# Designing a nanobody against a Sphingobacteriaceae response regulatory domain

The target is a response regulatory domain-containing protein from Sphingobacteriaceae, and the sequence used may be only one domain of it. The binding site is helical, with nonpolar side chains lying among acidic ones.

Target sequence: MEKKVAVLEDDQDIRELVEFILSEAGFEVISYDRVARFWAGLRKAKPDLFLLDIMLPDGNGLDICKKLRSAQDTANIPIVVMSAAYDDVGSECVGSEFLKKPFNVSDLISRVQRLISEVGKKNR

Starting nanobody: QVQLQESGGGLVQAGGSLRLSCAASGNPSETRVIGWYRQAPGKEREFVAAILYSGITLYADSVKGRFTISRDNAKNTVYLQMNSLKPEDTAVYYCASALGKYWGQGTQVTVSS

Modelled complex:
Amino acid sequence: MEKKVAVLEDDQDIRELVEFILSEAGFEVISYDRVARFWAGLRKAKPDLFLLDIMLPDGNGLDICKKLRSAQDTANIPIVVMSAAYDDVGSECVGSEFLKKPFNVSDLISRVQRLISEVGKKNR
Amino acid sequence: QVQLQESGGGLVQAGGSLRLSCAASGNPSETRVIGWYRQAPGKEREFVAAILYSGITLYADSVKGRFTISRDNAKNTVYLQMNSLKPEDTAVYYCASALGKYWGQGTQVTVSS
């Protein structure tokens, strides 16, 4: 079974790039360009990792991170937060990793692979 | 719906060149990312190159420096210029869009030694 990555990113070029590189790396990718669409689709998606942009037209990725951490069914799913403007989101999105834009393609792939692999080890 | 039509395949000697074309028609929102893949006999299909609507290009390591992908957005056509061809480039080449939702029928490339 392919692991699934949920991507929340409003910039079409970045969203297309991330979809492509993660799909080629063997992940199923479900992407959203708005916070509202993300919440509407979340229950069906059942992702293995969240990749969230902070700055969104209809919300903030850090608020989404907090909500995901407070819900039992998503609290333990890895989160990577992307941003051009912030360098550290530790206290606002506990247990997440930060990816500064512009990012290196190989770094994104290896980080997603590692984080998903680490969840599998913890669940043993 | 999206339809993809490859052309430009053929037989070429090692060291030679070929230019493949992928003409895309149908829903423009589903042809924004177009890629080339290839499958040699007895092998899995592998990624060759991709181009995004923005012009960003990606290449497999095995073809980097030898192949060039480009696009003409007005014609909705993507090109793969293949230079310095090697026998190991022999394969059926496919273009694909929407992350593999739509595939062309393929065009044979044969590189003789």
């Amino acid at each position: 079974m392919e692991k699934k990555v949920a991507v929340l990113e409003d910039d079409q070029d970045i969203r297309e790039l991330v979809e492509f590189i993660l799909s080629e790396a063997g992940f199923e990718v479900i992407s959203y360009d708005r916070v509202a669409r993300f919440w509407a689709g979340l229950r069906k998606a059942k992702p293995d990792l969240f990749l969230l942009d902070i700055m969104l037209p209809d919300g903030n990725g850090l608020d989404i991170c907090k909500k995901l951490r407070s819900a039992q069914d998503t609290a333990n799913i890895p989160i990577v937060v992307m941003s051009a403007a912030y360098d550290d989101v530790g206290s606002e999105c506990v247990g997440s990793e930060f990816l500064k834009k512009p990012f290196n393609v190989s770094d994104l792939i290896s980080r997603v692979q590692r984080l998903i692999s680490e969840v599998g080890k913890k669940n043993r | 719906q999206v339809q993809l039509q490859e052309s430009g395949g053929g037989l070429v000697q090692a060291g030679g060149s070929l230019r493949l074309s992928c003409a895309a028609s149908g829903n423009p929102s589903e042809t924004r990312v177009i890629g080339w893949y290839r499958q040699a006999p007895g092998k899995e299909r592998e990624f060759v190159a991709a181009i995004l609507y923005s012009g960003i290009t990606l290449y497999a390591d095995s073809v980097k420096g030898r192949f060039t992908i480009s696009r003409d957005n007005a014609k909705n056509t993507v090109y793969l210029q293949m230079n310095s061809l090697k026998p190991e480039d022999t394969a059926v080449y496919y273009c694909a869009s929407a992350l593999g939702k739509y595939w062309g029928q393929g065009t044979q490339v044969t590189v003789s030694s």

Numbering runs sequentially along each chain and follows no antibody scheme. All structures and binding effects here come from computation, not measurement.

In the starting complex, the nanobody's V33, F47, A50, L58 and L99 surround target F20, while its L52 touches target E16 and L17. Binder R32 forms salt bridges with target D13 and E16, and binder Y37 hydrogen-bonds to target E24.

Substitutions are always in the binder. Each variant is built on and compared with the parent sequence, meaning the best design so far.

## The three CDR loops

What happens when A50G and L58N in CDR2 are combined with L99F in CDR3?

Result: The variant is predicted to impair binding. All three original residues touch target F20, with L58 also reaching target L17 and L99 target E19. The variant has no reliable pose. Disturbing this nonpolar cluster is a plausible cause, but no single substitution can be blamed.

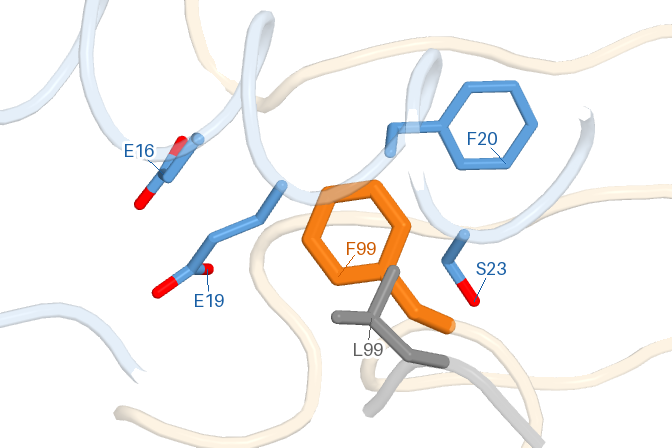
L99F is laid onto the earlier pose near target E19, F20 and S23, with the old side chain gray, the new one orange and target residues blue. Throughout, dashed lines are the polar contacts of just the one model drawn; the discussion ignores those that don't recur across predictions.

What does A98G in CDR3 do?

Result: It is predicted to improve binding greatly, and this variant becomes the parent sequence. Neither residue makes a lasting contact with the target, so contacts do not explain the gain. Glycine may let the loop adopt a more suitable backbone shape.

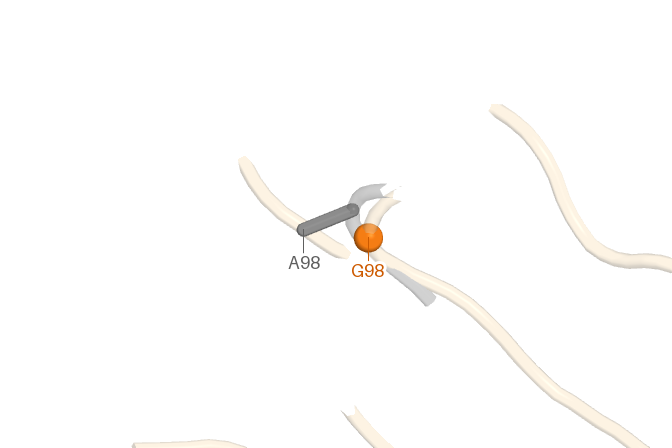
A98G is shown with no target residue close enough to draw.

How does the design respond to R32N in CDR1 with Y53I and L58T in CDR2?

Result: Binding is predicted to be severely impaired. In the parent sequence, R32 pairs with target E16, Y53 grazes that same residue, and L58 covers target L17 and F20. The variant cannot be placed with confidence. It gives up both a positive charge and nonpolar surface, and their effects cannot be separated here.

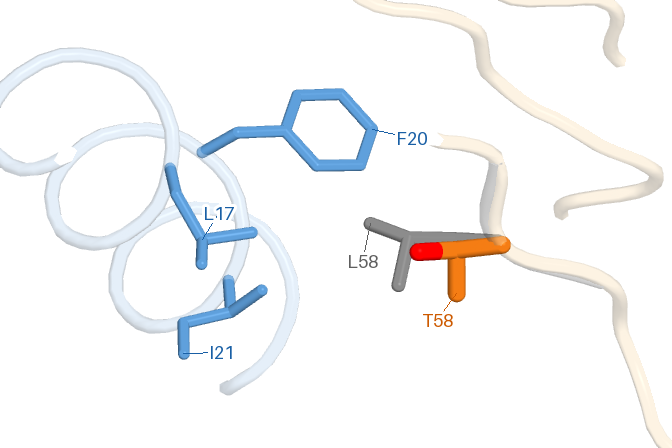
L58T is laid onto the earlier pose beside target L17, F20 and I21.

What about T31I and V33L in CDR1, together with Y53L?

Result: This set is predicted to impair binding sharply. Position 31 has no stable target contact in either form. V33 touches target E16 and F20, whereas L33 keeps only F20. Position 53 loses its faint contact with target E16, and binder S54 loses contact with target D13.

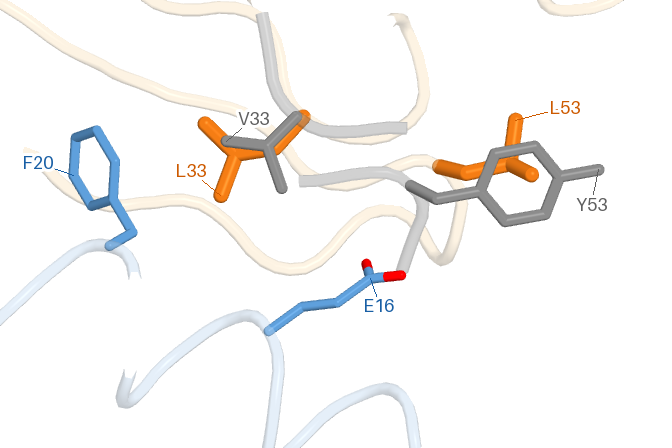
V33L and Y53L are shown with target E16 and F20.

What does T31I do alone?

Result: Predicted binding is essentially unchanged, and the parent sequence stays. Neither side chain engages the target. The previous loss therefore probably comes from V33L, Y53L or both.

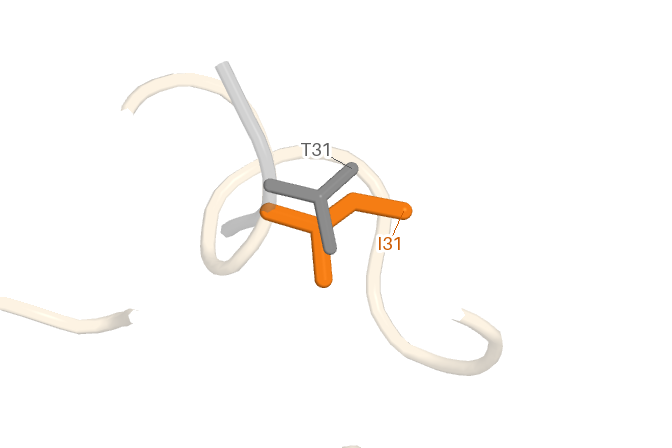
T31I is shown with no target residue within drawing range.

## CDR1 and CDR3 along the target helix

How does V33W fare?

Result: It is predicted to impair binding severely. Valine fits against target E16 and F20, while the tryptophan variant yields no dependable pose. The space probably suits a compact side chain better than a large double ring.

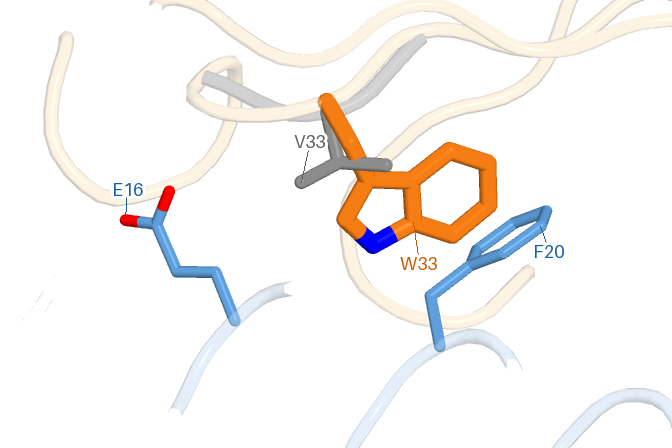
V33W is laid onto the earlier pose next to target E16 and F20.

What is the effect of L99I?

Result: A large impairment of binding is predicted. Leucine lies against target E19 and F20, and with isoleucine the placement of the binder becomes uncertain. The two are isomers, so shape is the likely issue: isoleucine branches closer to the backbone.

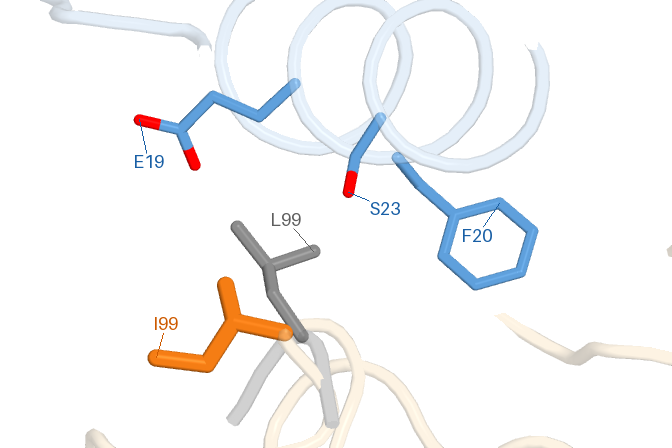
L99I is laid onto the earlier pose near target E19, F20 and S23.

What follows from R32M?

Result: The substitution is predicted to impair binding greatly. Arginine rests against target Q12 and E16 and forms a salt bridge with the latter, whereas the methionine variant has no trustworthy pose. Methionine is also long and flexible but is neutral, which suggests that the charge matters.

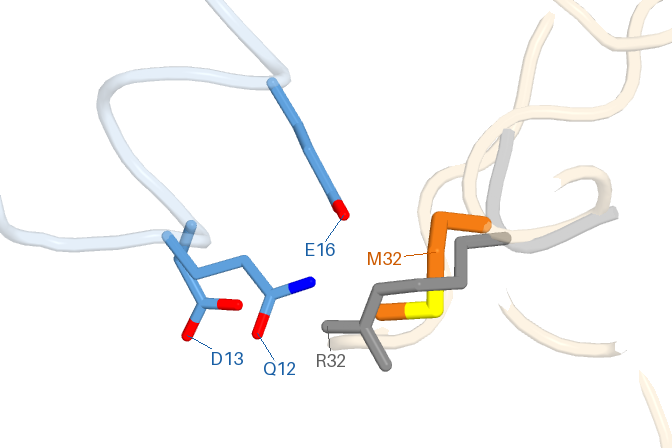
R32M is laid onto the earlier pose by target Q12, D13 and E16.

What does G100R in CDR3 do?

Result: It is predicted to improve binding, and the variant becomes the parent sequence. Glycine makes no lasting target contact. Arginine forms a salt bridge with target E24 and hydrogen-bonds to both the side chain and backbone of target S23, so it appears to use polar partners that glycine cannot reach.

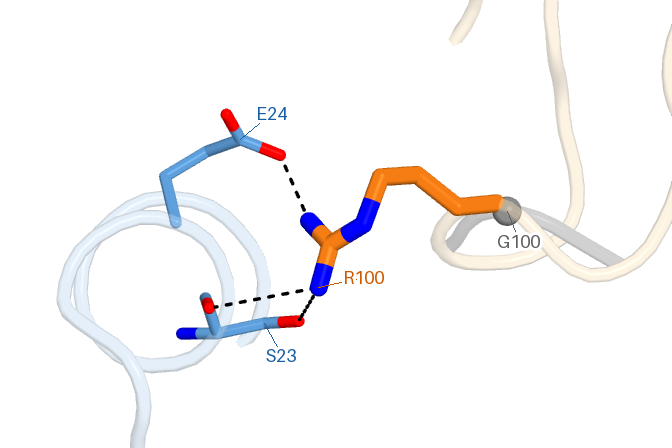
G100R is shown with target S23 and E24.

## CDR2 and its flanking loops

What happens when T31I is combined with L52I and T57P in CDR2?

Result: Together they are predicted to improve binding, and all three are carried forward. I52 keeps leucine's contacts with target E16 and L17 and adds D13. Nearby in the binder, the Y53 backbone gains a hydrogen bond to target E16, S54 trades simple contact with target D13 for a hydrogen bond, and I56 now touches D13 too. Positions 31 and 57 have no stable target contact before or after. CDR2 seems better seated, but the credit belongs to the set.

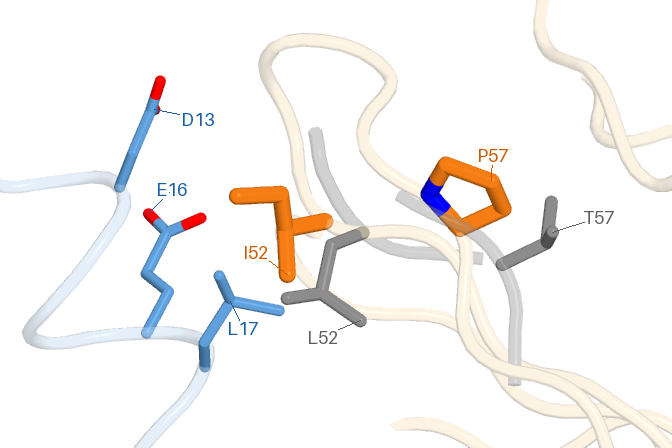
L52I and T57P are shown with target D13, E16 and L17.

How does R100I compare?

Result: Binding is predicted to be heavily impaired. Arginine bonds to the backbone of target S23 and pairs with target E24, while the isoleucine variant has no reliable pose. A nonpolar side chain can make neither interaction and probably sits poorly beside the carboxylate.

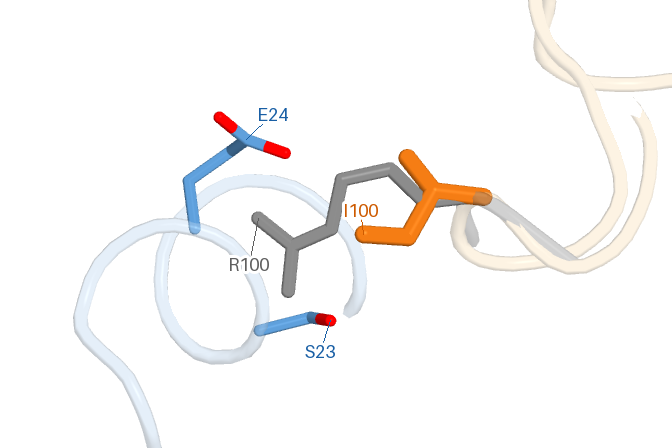
R100I is laid onto the earlier pose beside target S23 and E24.

What do I52L, L58I and G98A do together?

Result: They are predicted to impair binding. Position 52 loses target D13, position 58 loses target I21 while keeping L17 and F20, and position 98 still makes no steady contact. The recently gained contacts of binder Y53, S54 and I56 disappear, although R100 adds a hydrogen bond to target S23. Two of these substitutions reverse earlier ones, but the loss cannot be assigned to any one of the three.

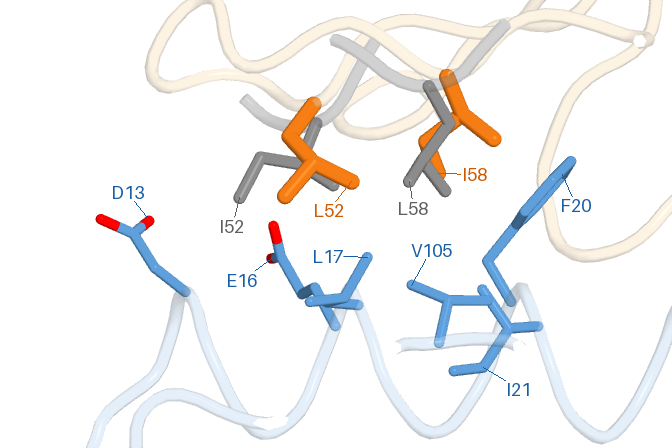
L58I and I52L are shown with target D13, E16, L17, F20, I21 and V105.

## CDR2 at target D13, E16 and L17

What is the effect of Y53F?

Result: Predicted binding is about the same, so tyrosine stays. The hydrogen bond to target E16 comes from the binder's backbone and persists, suggesting that the tyrosine hydroxyl contributes little.

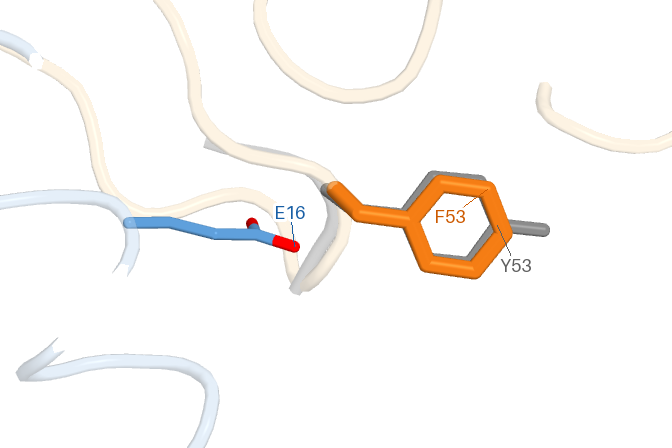
Y53F is shown with target E16.

And Y53R?

Result: This substitution is predicted to impair binding. The backbone hydrogen bond to target E16 remains, so contacts do not account for the loss. Arginine gains no salt bridge, and an aromatic ring may support the loop better.

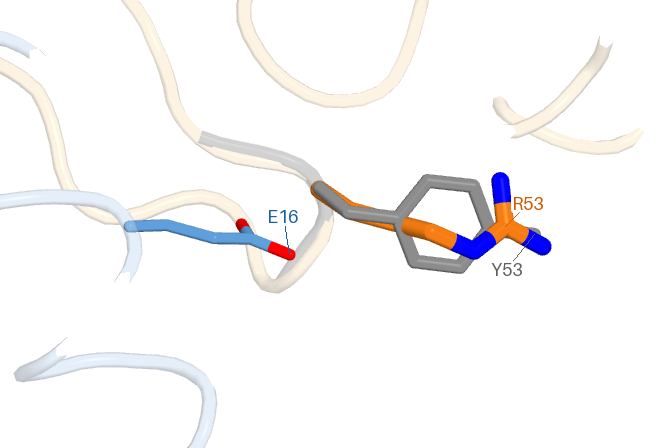
Y53R is shown beside target E16.

What does I52H do?

Result: The model predicts strongly impaired binding. Histidine still touches target D13 and L17 and replaces close contact with E16 by a hydrogen bond. Binder R32 gains a salt bridge to target D13, and L58 reaches target V105. However, V33 and the Y53 backbone lose target E16, and I56 loses target D13. The polar ring seems to unsettle its neighbours more than the new bonds repay.

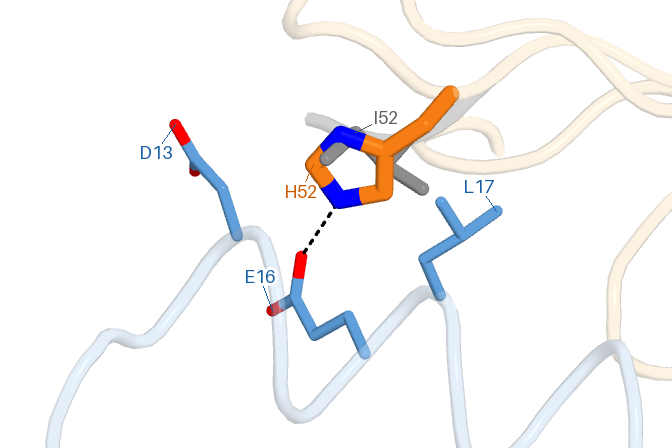
I52H is shown with target D13, E16 and L17.

How does I52V fare?

Result: It is predicted to impair binding greatly. Valine keeps target E16 and L17 but no longer reaches D13. It shares isoleucine's branching and is one carbon shorter, so length appears to matter as well as shape.

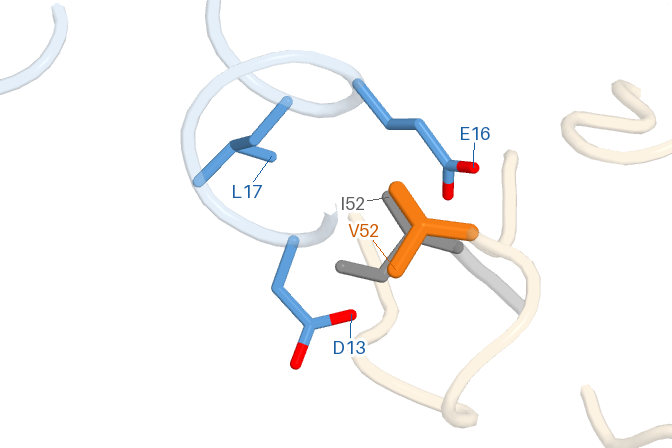
I52V is shown next to target D13, E16 and L17.

## From target L17 to E24

What happens with L58Y?

Result: A steep impairment of binding is predicted. Leucine covers target L17, F20 and I21. Tyrosine keeps only L17 of these and reaches target P102, F103 and V105 as the binder shifts. Binder R32 gains a salt bridge to target D13, but I52 loses target E16, and the Y53 and S54 hydrogen bonds break. The ring probably does not fit the original arrangement.

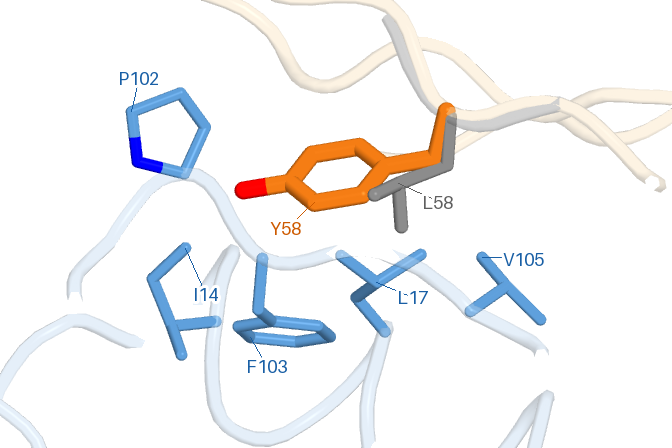
L58Y is shown with the old binder laid onto the new pose, near target I14, L17, P102, F103 and V105.

What about A50W?

Result: It is predicted to impair binding severely. Alanine touches only target F20, while tryptophan also reaches target L17, I21 and V105. The binder moves, and its R32 and V33 leave target E16 for D13. The added bulk seems to gain local contact at the expense of the overall fit.

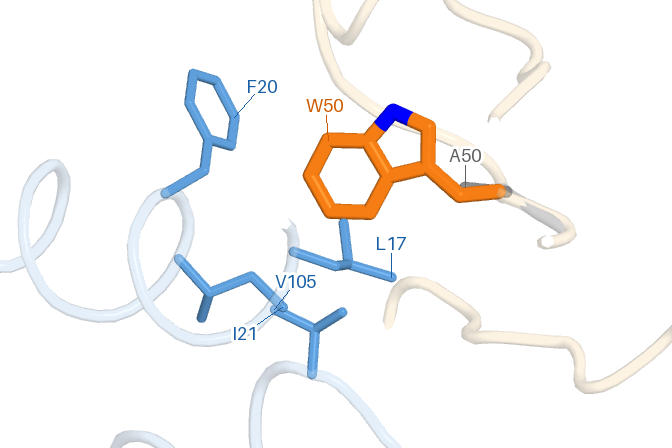
A50W is shown with the old binder laid onto the new pose, near target L17, F20, I21 and V105.

What does R100K do?

Result: Predicted binding barely changes, and arginine is retained. Lysine keeps the salt bridge to target E24 but lacks the hydrogen bond to the backbone of target S23. With the glycine and isoleucine results, this points to positive charge as the main requirement.

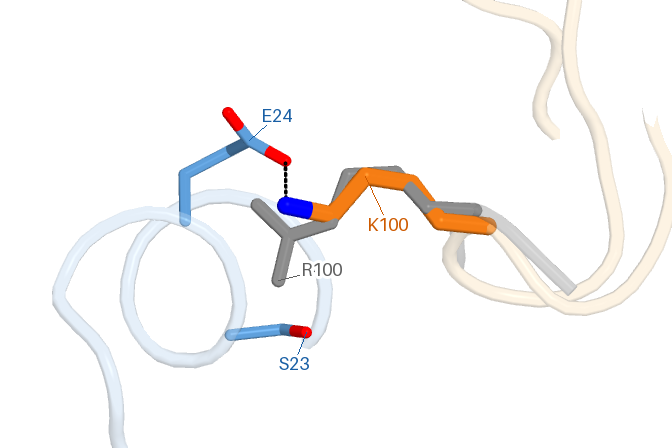
R100K is shown with target S23 and E24.

## The complete interface

The best design carries T31I, L52I, T57P, A98G and G100R. It is predicted to bind far better than the starting nanobody, and its interface is modelled with confidence.

Final nanobody: QVQLQESGGGLVQAGGSLRLSCAASGNPSEIRVIGWYRQAPGKEREFVAAIIYSGIPLYADSVKGRFTISRDNAKNTVYLQMNSLKPEDTAVYYCASGLRKYWGQGTQVTVSS

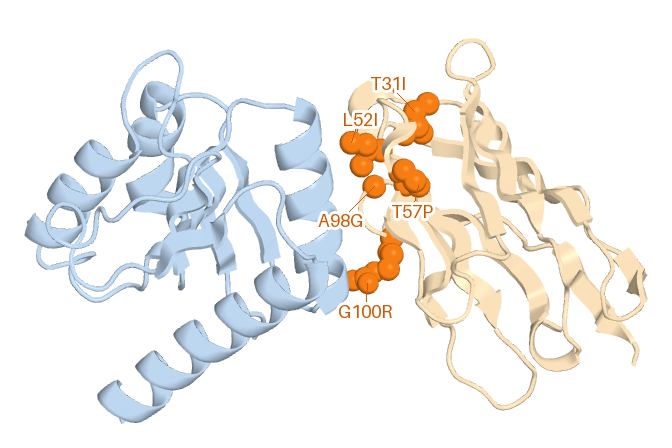
The final complex is shown with the target pale blue, the binder pale orange and side chains that differ from the start as orange spheres.

The predictions favor a closely fitted nonpolar centre over target L17, F20 and I21, made from binder V33, F47, A50, L58 and L99. They favor positive charge on either side: arginine at binder position 32 for target E16, and arginine or lysine at 100 for target E24, which also hydrogen-bonds to binder Y37.

In CDR2, the preferred arrangement has isoleucine at 52 and tyrosine or phenylalanine at 53, with the 53 backbone bonding to target E16 and binder S54 and I56 meeting target D13. Glycine is favored at binder position 98 despite making no steady contact. Binder I31 and P57 are kept without evidence of individual benefit.

The predictions argue against large aromatic rings at binder positions 33, 50 and 58, nonpolar replacements at 32 and 100, histidine at 52 and arginine at 53. Even the conservative substitutions I52V and L99I are predicted to be costly, so this surface appears to demand the right shape as well as the right chemistry.